The target was the putative septation protein SpoVG, from bacteria.

Target sequence: MEITEVRVFPVNEEKLKAYVTITLDHCFVIRDLKVIHGNTGLFIAMPAKRRKDGTFKDIAHPLNSDTREKMERTILAEYDRELKKGGAAPARATGTDPHED

Starting antibody Fv, with its heavy (H:) and light (L:) chains each numbered sequentially: VH: EVQLVESGGGLVQPGGSLRLSCVASGLDISFSGMSWVRQAPGKGLEWVSAILRVLNETYYSDSVKGRFTISRDSSMNTLYLQMDSLRVEDTAVYFCARVRPPTSLDNYENTIAFEYWGQGTLVTVSS VL: QSVVTQPPSVSAAPGQKVTISCSGGSFNIGGNSVSWYQQLPGTAPKLLIYDNNKRPSGIPDRFSGSKSGTSATLDITGLQTGDEADYYCGTKGGSNSPAVFGGGTKLTVL

This is the structural model for those sequences.
């Protein structure tokens, strides 16, 4: 399984830093991943559905830590490249959401 | 298999300096939240310093702020603690520790927990 | 308050249960998750419990944690002589400290 494309949509918020869409093996898309500034630094939150009790359940996620780390490394490298293209996208002006289609 | 190996401790006079090293294997130092925690002889654990996962944001306890500097070298997979203006009360075993990373939207704001620890290195500050 | 308190020692016989408490205030234990660490004599600490009640891989279920109000507890059942160690709770410190530890509890297995 290979990540063949990463699209990063930066936002300027305290905790939520970006929305992320990834493509696997040129043929499968996962949307609504997030770059999150947590208490220990950056991590990638998987797409999740909010349950009635207020908790989240991941709807797509890695099954082991090696896979999670490889995914996070690839995504965060693209996030860093995206920030270097002239800074983060304006959070209040555009708030562009990768879910348009 | 994760291993953290501290070195650089020793005997130093008050006002002196030491640099501690923590070499990691089985994990990526730059992809880990890392911390130094110390333990004075016969005493409990005291958090000293932290460096955030992926970021180079650093934090220090009030007892060491301005005297100690945490840093890392990704190419050597090594965490450092530069200790300047050492005092007798800095005498302790210094552990490096890897902070357990969050995995979900439910836990990214939870209190940090120290998942892996090195063996410690003894720093003795005495005239 | 910001101080996190543990009893200095506890003891019990092999096979029995022991409970170690960790008491604090609304700004540490009351508002934040708690972790527990075991330090065997002459060794580094080891994480037993994180996020109040979760066990890392390899920690047997005879170790369990809970939190209620401004107090947390570590329960150890089926006590073994190898459980003789110092036990520390950890949580968020004051406003400028991401971590603070309790003073530690020495467990003696008689």
């Amino acid at each position: 399984m290979e990540i063949t494309e990463v699209r990063v949509f930066p936002v300027n918020e305290e905790k939520l830093k970006a929305y992320v869409t990834i493509t696997l093996d040129h043929c499968f898309v996962i949307r609504d991943l997030k770059v999150i500034h947590g208490n220990t630094g950056l991590f990638i939150a998987m797409p999740a559905k909010r349950r009635k009790d207020g908790t989240f359940k991941d709807i797509a996620h890695p099954l082991n830590s090696d896979t999670r780390e490889k995914m996070e490394r690839t995504i965060l490298a693209e996030y860093d490249r995206e920030l270097k293209k002239g800074g983060a996208a304006p959070a209040r002006a555009t708030g562009t959401d990768p879910h348009e289609d | 298999e994760v291993q953290l190996v501290e070195s650089g401790g020793g005997l130093v006079q008050p006002g002196g300096s030491l640099r501690l090293s923590c070499v990691a294997s089985g994990l990526d130092i730059s992809f880990s939240g890392m911390s130094w925690v110390r333990q004075a002889p016969g005493k409990g654990l005291e958090w000293v310093s932290a460096i955030l996962r992926v970021l180079n944001e650093t934090y220090y306890s009030d007892s060491v702020k301005g005297r100690f500097t945490i840093s890392r070298d990704s190419s050597m997979n090594t965490l450092y603690l530069q200790m300047d203006s050492l005092r007798v009360e800095d005498t302790a075993v210094y552990f490096c520790a890897r902070v357990r990373p969050p995995t979900s939207l439910d836990n990214y704001e939870n209190t940090i927990a120290f998942e892996y620890w090195g063996q410690g290195t003894l720093v003795t500050v005495s005239s | 308050q910001s101080v996190v308190t543990q009893p200095p020692s506890v003891s019990a016989a092999p096979g029995q249960k022991v409970t170690i408490s960790c008491s604090g205030g609304s700004f540490n234990i009351g508002g934040n998750s708690v972790s527990w660490y075991q330090q065997l004599p002459g060794t580094a600490p080891k994480l037993l419990i994180y996020d109040n009640n979760k066990r890392p891989s390899g920690i047997p279920d005879r170790f369990s944690g809970s939190k209620s109000g401004t107090s947390a507890t570590l329960d150890i059942t089926g006590l073994q002589t190898g459980d003789e160690a110092d036990y520390y709770c950890g949580t968020k410190g004051g406003s400028n400290s991401p971590a603070v530890f309790g003073g530690g509890t020495k467990l003696t297995v008689l």

All structures here, and every gain, loss or lack of change in binding, were computed rather than measured.

The first step, H:F31L, left the binder's predicted hold on the target as it was. In CDR-H1, the phenylalanine had rested against E69, E72, R73 and L76 on a target helix, and the smaller leucine reached only E69 and R73. Elsewhere, H:R98 gained a salt bridge to target E69, while H:N110 lost its backbone hydrogen bond to target N39. The aromatic ring was apparently dispensable when another hydrophobic side chain took its place. The starting design remained the parent sequence, the best so far and the basis for the next mutation.

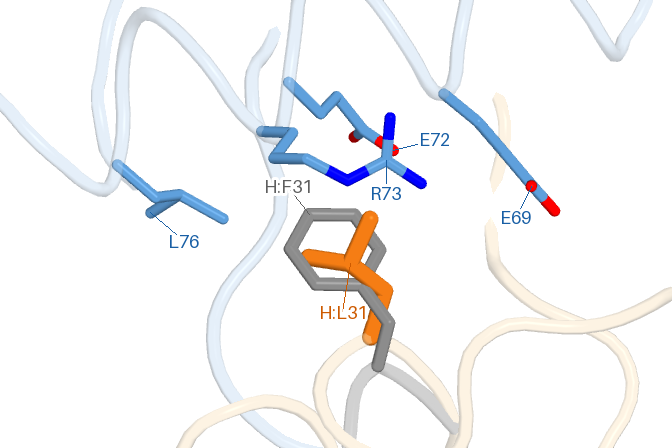
H:F31L beside target E69, E72, R73 and L76, with the old side chain in gray, the new one in orange and target residues in blue. In every panel, a dashed line is a polar contact in that particular model; some don't hold up in repeat predictions, and the text doesn't count them.

H:L105D seemed, in the prediction, to hurt binding. This CDR-H3 leucine had packed against I36, A45 and F56, a hydrophobic patch on the target's strands, whereas the aspartate only grazed target D58. The binder shifted, bringing H:S104 against target H61 and costing H:D106 its contacts with target T55 and F56. Burying a carboxylate among nonpolar groups strips away its water with little in return, which probably explains why it left the patch. The mutation was dropped.

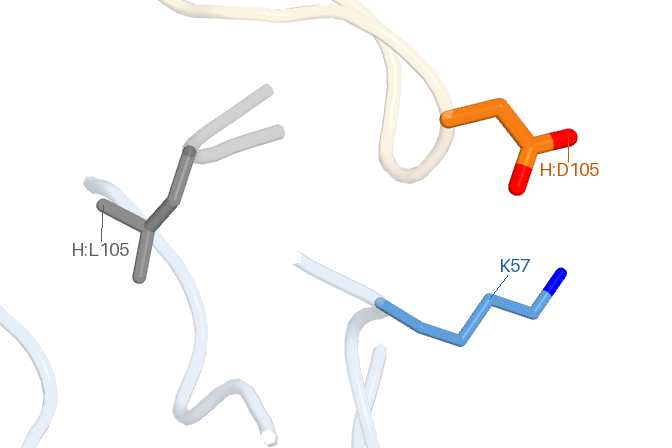
H:L105D with target K57, the old binder laid onto the new pose.

Carrying H:F31E, the binder was predicted to be severely impaired relative to the parent sequence. It could no longer be placed reliably on the target, so there were no new contacts to interpret. The old ones suggest a cause: the phenylalanine had lain against target E69 and E72, which could accommodate a neutral leucine but would be expected to repel another glutamate, even with R73 nearby. H:F31 stayed.

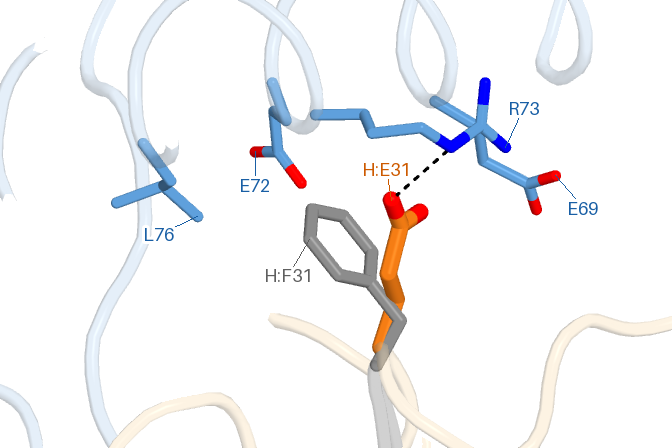
H:F31E with target E69, E72, R73 and L76.

H:G33A tightened the modelled hold on the target. The CDR-H1 glycine had scarcely reached T40, in a target loop, and the alanine packed against it. H:R53 and H:P102 also settled against T40, and H:E57 against target H37. In exchange, H:V99 left T40, H:L55 left H37, and H:R53 lost its backbone-to-backbone hydrogen bond with target L42. The added methyl group plausibly filled a small gap beside the threonine. This variant became the parent sequence.

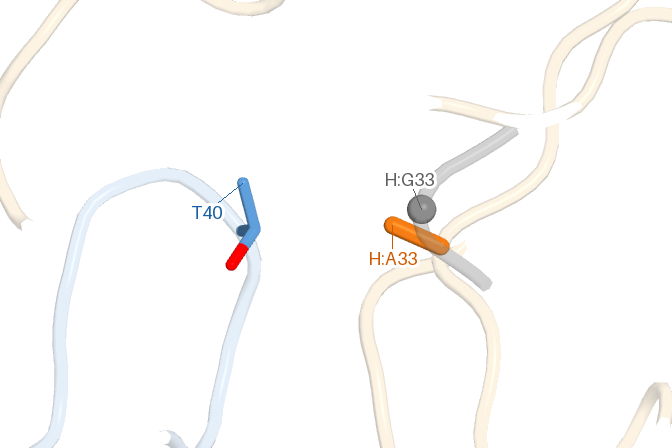
H:G33A beside target T40.

The next step, H:N110G, appeared to weaken computed binding. This CDR-H3 residue hydrogen-bonded to target N39 through its backbone, and glycine kept that bond. H:P102 lost its packing on target T40, while H:R53 regained its backbone bond to target L42. These small exchanges do not clearly explain the result, although glycine may have made the loop more flexible and so more costly to order on binding. The asparagine was retained.

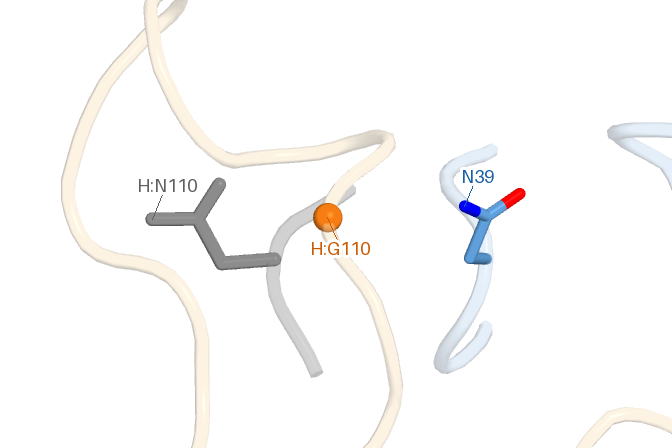
H:N110G beside target N39.

With H:D106N/H:E109D, the binder was improved in predicted binding over the parent sequence. Both positions lie in CDR-H3. H:N106 did what the aspartate had done, packing against target T55 and F56 and hydrogen-bonding to the backbone of F56. The shorter H:D109 gave up packing on target K15 but kept the salt bridge to it. It also kept its backbone hydrogen bond to target N39 and added a bond to that residue's backbone, while H:Y108 lost its own backbone bond there. This step alone could not divide the credit between the mutations, and both were carried forward.

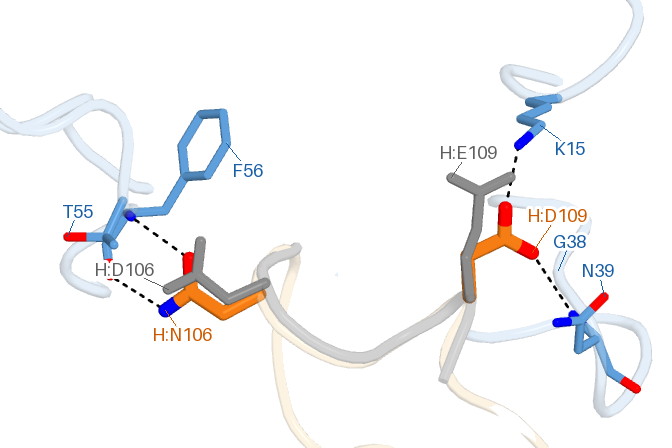
H:D106N/H:E109D with target K15, G38, N39, T55 and F56.

The reversion H:D109E left the computed grip about the same as that of the new parent sequence. Glutamate again packed on target K15 and kept the salt bridge, the extra bond to target N39 disappeared, and H:Y108 recovered its backbone bond to N39. Since either acid served, the preceding gain probably came from H:D106N. The unchanged contacts at H:106 do not show why, but a neutral amide generally costs less to take out of water than a carboxylate. The parent sequence kept H:D109.

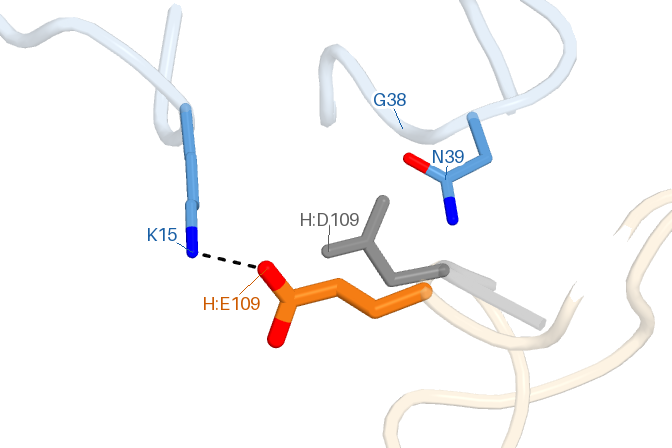
H:D109E with target K15, G38 and N39.

H:D28W/H:S104Y looked very damaging to predicted binding. In CDR-H1, H:D28 had formed a salt bridge with target R73, and tryptophan replaced this with only glancing contact to E69 and R73. In CDR-H3, the serine had lightly touched target F43 and D58, and the tyrosine, for all its bulk, only brushed D58, P62 and R68. Packing was also lost between H:P102 and target T40, H:L105 and target I36, and H:Y108 and target G38. The missing salt bridge, a disturbed CDR-H3 or both could have been responsible. Neither mutation was kept.

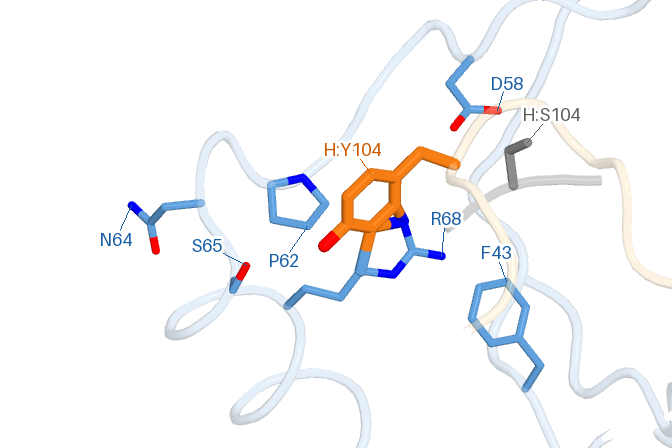
H:S104Y with target F43, D58, P62, N64, S65 and R68.

Bearing H:R100G, the binder was expected to bind far more weakly than the parent sequence. Both the arginine and the glycine made only marginal contact with target T40, yet the pose changed. H:P102 came away from target T40 and F43, and H:L105 left target I36 and met L63 and N64, while H:D28 gained packing on target R73. The arginine may therefore have supported the shape of CDR-H3, a role that a look at its target contacts alone would miss. It was retained.

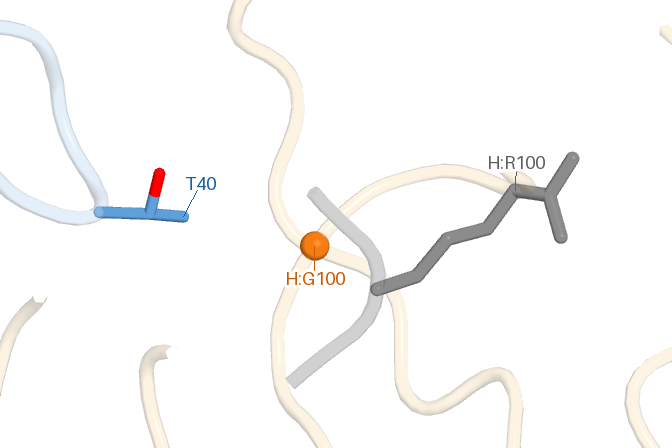
H:R100G beside target T40.

H:S104T made the predicted hold neither tighter nor looser. Like serine, threonine only skimmed target F43 and D58. H:D28 gained packing on target R73, and H:L105 lost it on target I36. The position seemed to have room for an extra methyl group but little use for one, and the parent sequence kept its serine.

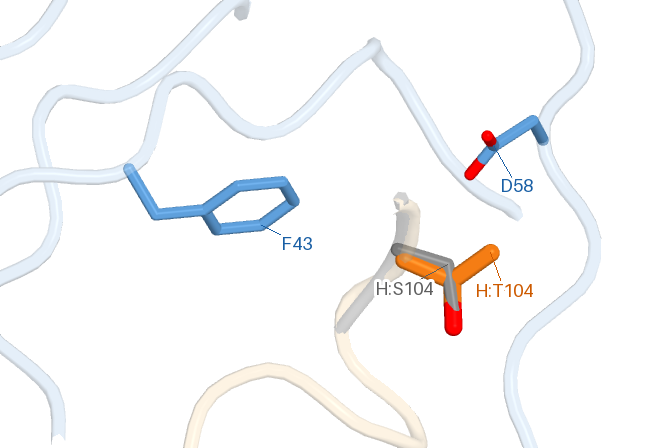
H:S104T beside target F43 and D58.

H:L105F/H:Y108R seemed to hurt modelled binding badly. The leucine had packed on target I36, A45 and F56, but phenylalanine only grazed F56 and D58. The tyrosine had lain across target K15, I36, G38 and F43, and arginine kept just a faint contact with F43. H:P102 also lost its packing on target T40, as did H:N106 on F56. A larger ring may have fitted the leucine's site poorly, and a positive charge may have been unwelcome on a largely nonpolar surface next to K15. Their effects could not be separated, and both were discarded.

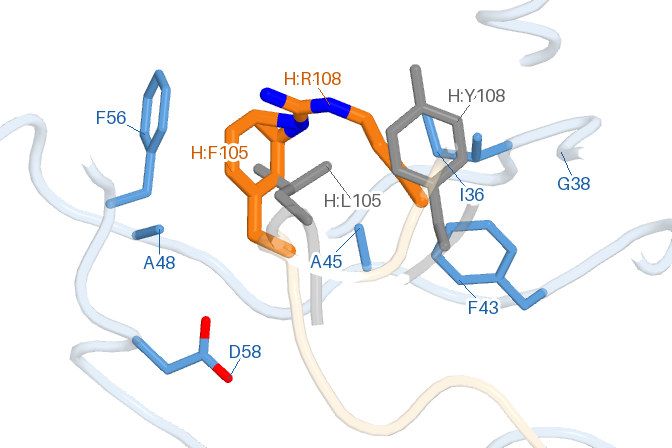
H:L105F/H:Y108R with target I36, G38, F43, A45, A48, F56 and D58.

With H:P102S/H:S104Y, the binder was greatly impaired in computed binding relative to the parent sequence. The proline had packed against target T40 and F43, which serine hardly reached, and the tyrosine at H:104 made only slight contact with F43. Replacing proline removes both a nonpolar ring and a restraint on the backbone, either of which could have mattered. However, H:S104Y had now appeared in two large losses, so it was also a suspect, though untested alone. The pair was not carried forward.

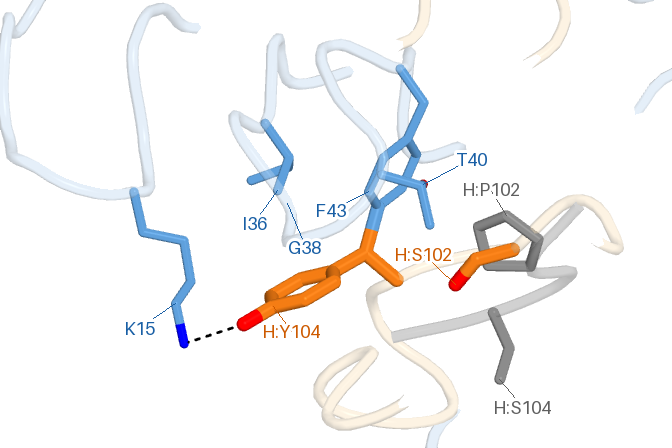
H:P102S/H:S104Y with target K15, I36, G38, T40 and F43, the old binder laid onto the new pose.

H:L27F left the expected hold on the target essentially unchanged. Neither leucine nor phenylalanine made a consistent target contact from this CDR-H1 position, and the one difference elsewhere was that H:L105 lost its packing on target I36. Extra hydrophobic surface apparently offered nothing without a partner to meet it. The parent sequence stood.

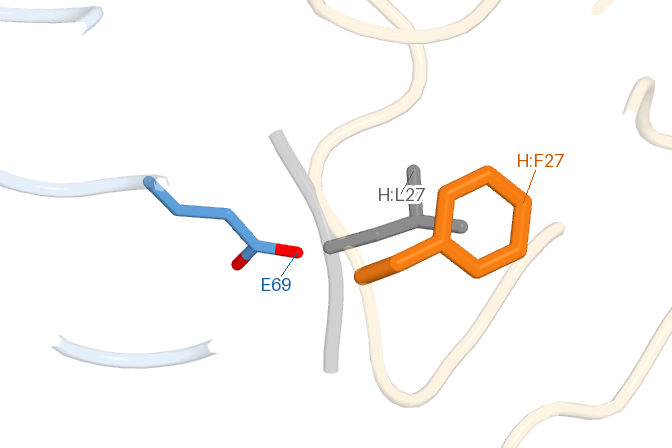
H:L27F with target E69.

H:V54P appeared to help predicted binding. In CDR-H2, proline packed against the same target residues as valine had, L42 and L76. Farther away, H:Y108 gained packing on target H37 and a backbone-to-backbone hydrogen bond with N39, while H:R53 lost packing on target G41 and H:L105 on target I36. The direct contacts do not explain the gain, but proline may have held CDR-H2 in a shape suited to the target. This variant became the parent sequence.

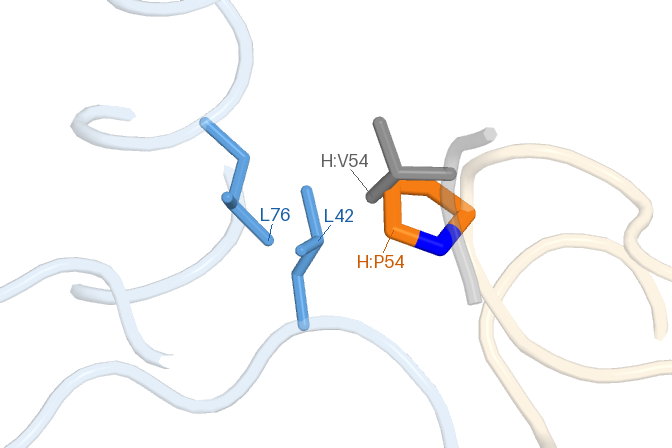
H:V54P beside target L42 and L76.

Carrying H:I112L, the binder was much the same as the parent sequence in modelled binding. The CDR-H3 isoleucine had packed on target N39, and leucine reached T40 as well. The two equally sized hydrophobic side chains seemed interchangeable despite the added contact, and H:I112 stayed.

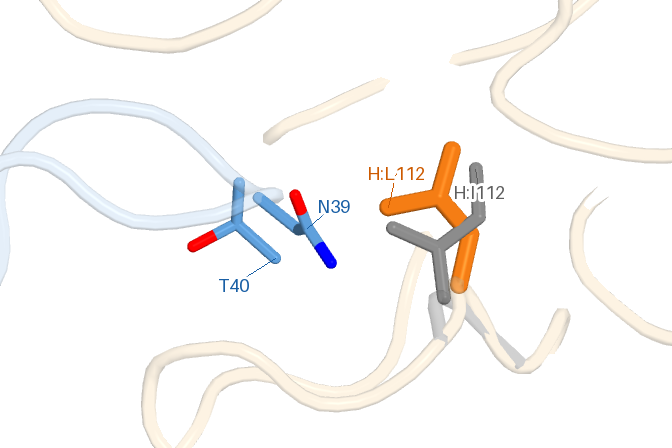
H:I112L beside target N39 and T40.

H:A33V left the predicted grip about where it had been. Valine packed on target T40 just as alanine had, but H:R53 lost its backbone-to-backbone hydrogen bond with T40, and H:Y108 its packing on target H37. Alanine had probably supplied all the useful bulk already, and the mutation was not adopted.

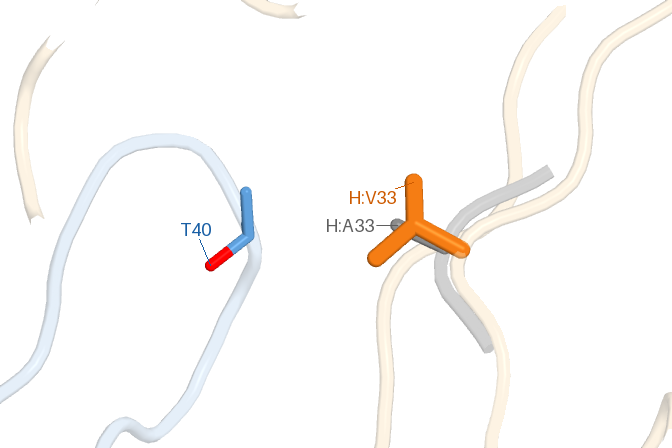
H:A33V beside target T40.

The best design overall carried H:G33A/H:V54P/H:D106N/H:E109D. It was predicted to bind far better than the starting design, and its interface was modelled with confidence.

Final sequence: VH: EVQLVESGGGLVQPGGSLRLSCVASGLDISFSAMSWVRQAPGKGLEWVSAILRPLNETYYSDSVKGRFTISRDSSMNTLYLQMDSLRVEDTAVYFCARVRPPTSLNNYDNTIAFEYWGQGTLVTVSS VL: QSVVTQPPSVSAAPGQKVTISCSGGSFNIGGNSVSWYQQLPGTAPKLLIYDNNKRPSGIPDRFSGSKSGTSATLDITGLQTGDEADYYCGTKGGSNSPAVFGGGTKLTVL

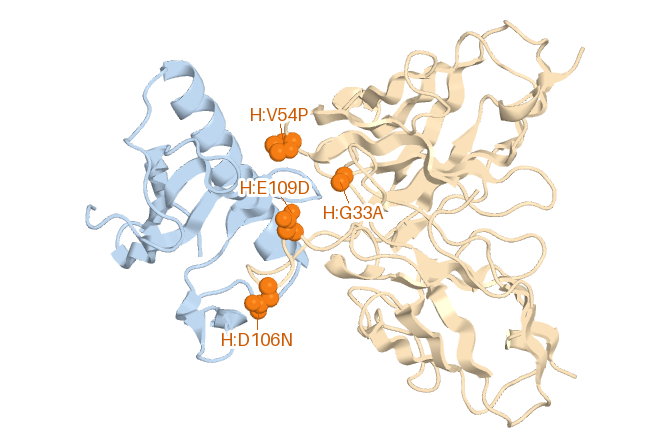
The whole final complex, with the target in pale blue, the binder in pale orange and the side chains that differ from the start as orange spheres.

Taken together, the predictions favored a heavy chain that closely surrounded the target's N39 to G41 loop and its flanking strands. Against target T40, they preferred alanine to glycine at H:33, with no further benefit from valine. H:L52, H:P102 and an isoleucine or leucine at H:112 supplied more nonpolar packing around the loop, and the backbones of H:R53 and H:108 to H:110 hydrogen-bonded to it. On the strands, the favored side chains were an aromatic H:Y108 over target I36, H37, G38 and F43, a leucine at H:105 against A45 and F56, and proline at H:54 against L42 and the helix residue L76. Neutral asparagine appeared preferable to aspartate at H:106, while either acid at H:109 could pair with target K15. Along the target helix, the favored arrangement had a hydrophobic phenylalanine or leucine at H:31, with salt bridges from H:D28 to target R73 and from H:R53 to target E72.

The predictions disfavored acids at the hydrophobic positions H:31 and H:105, and glycine at H:100 or H:110, where the side chains seemed to matter despite little direct contact with the target. They also leaned toward keeping H:104 small and leaving H:D28, H:P102, H:L105 and H:Y108 in place, although the evidence against H:S104Y, H:D28W, H:P102S, H:L105F and H:Y108R came only from paired mutations.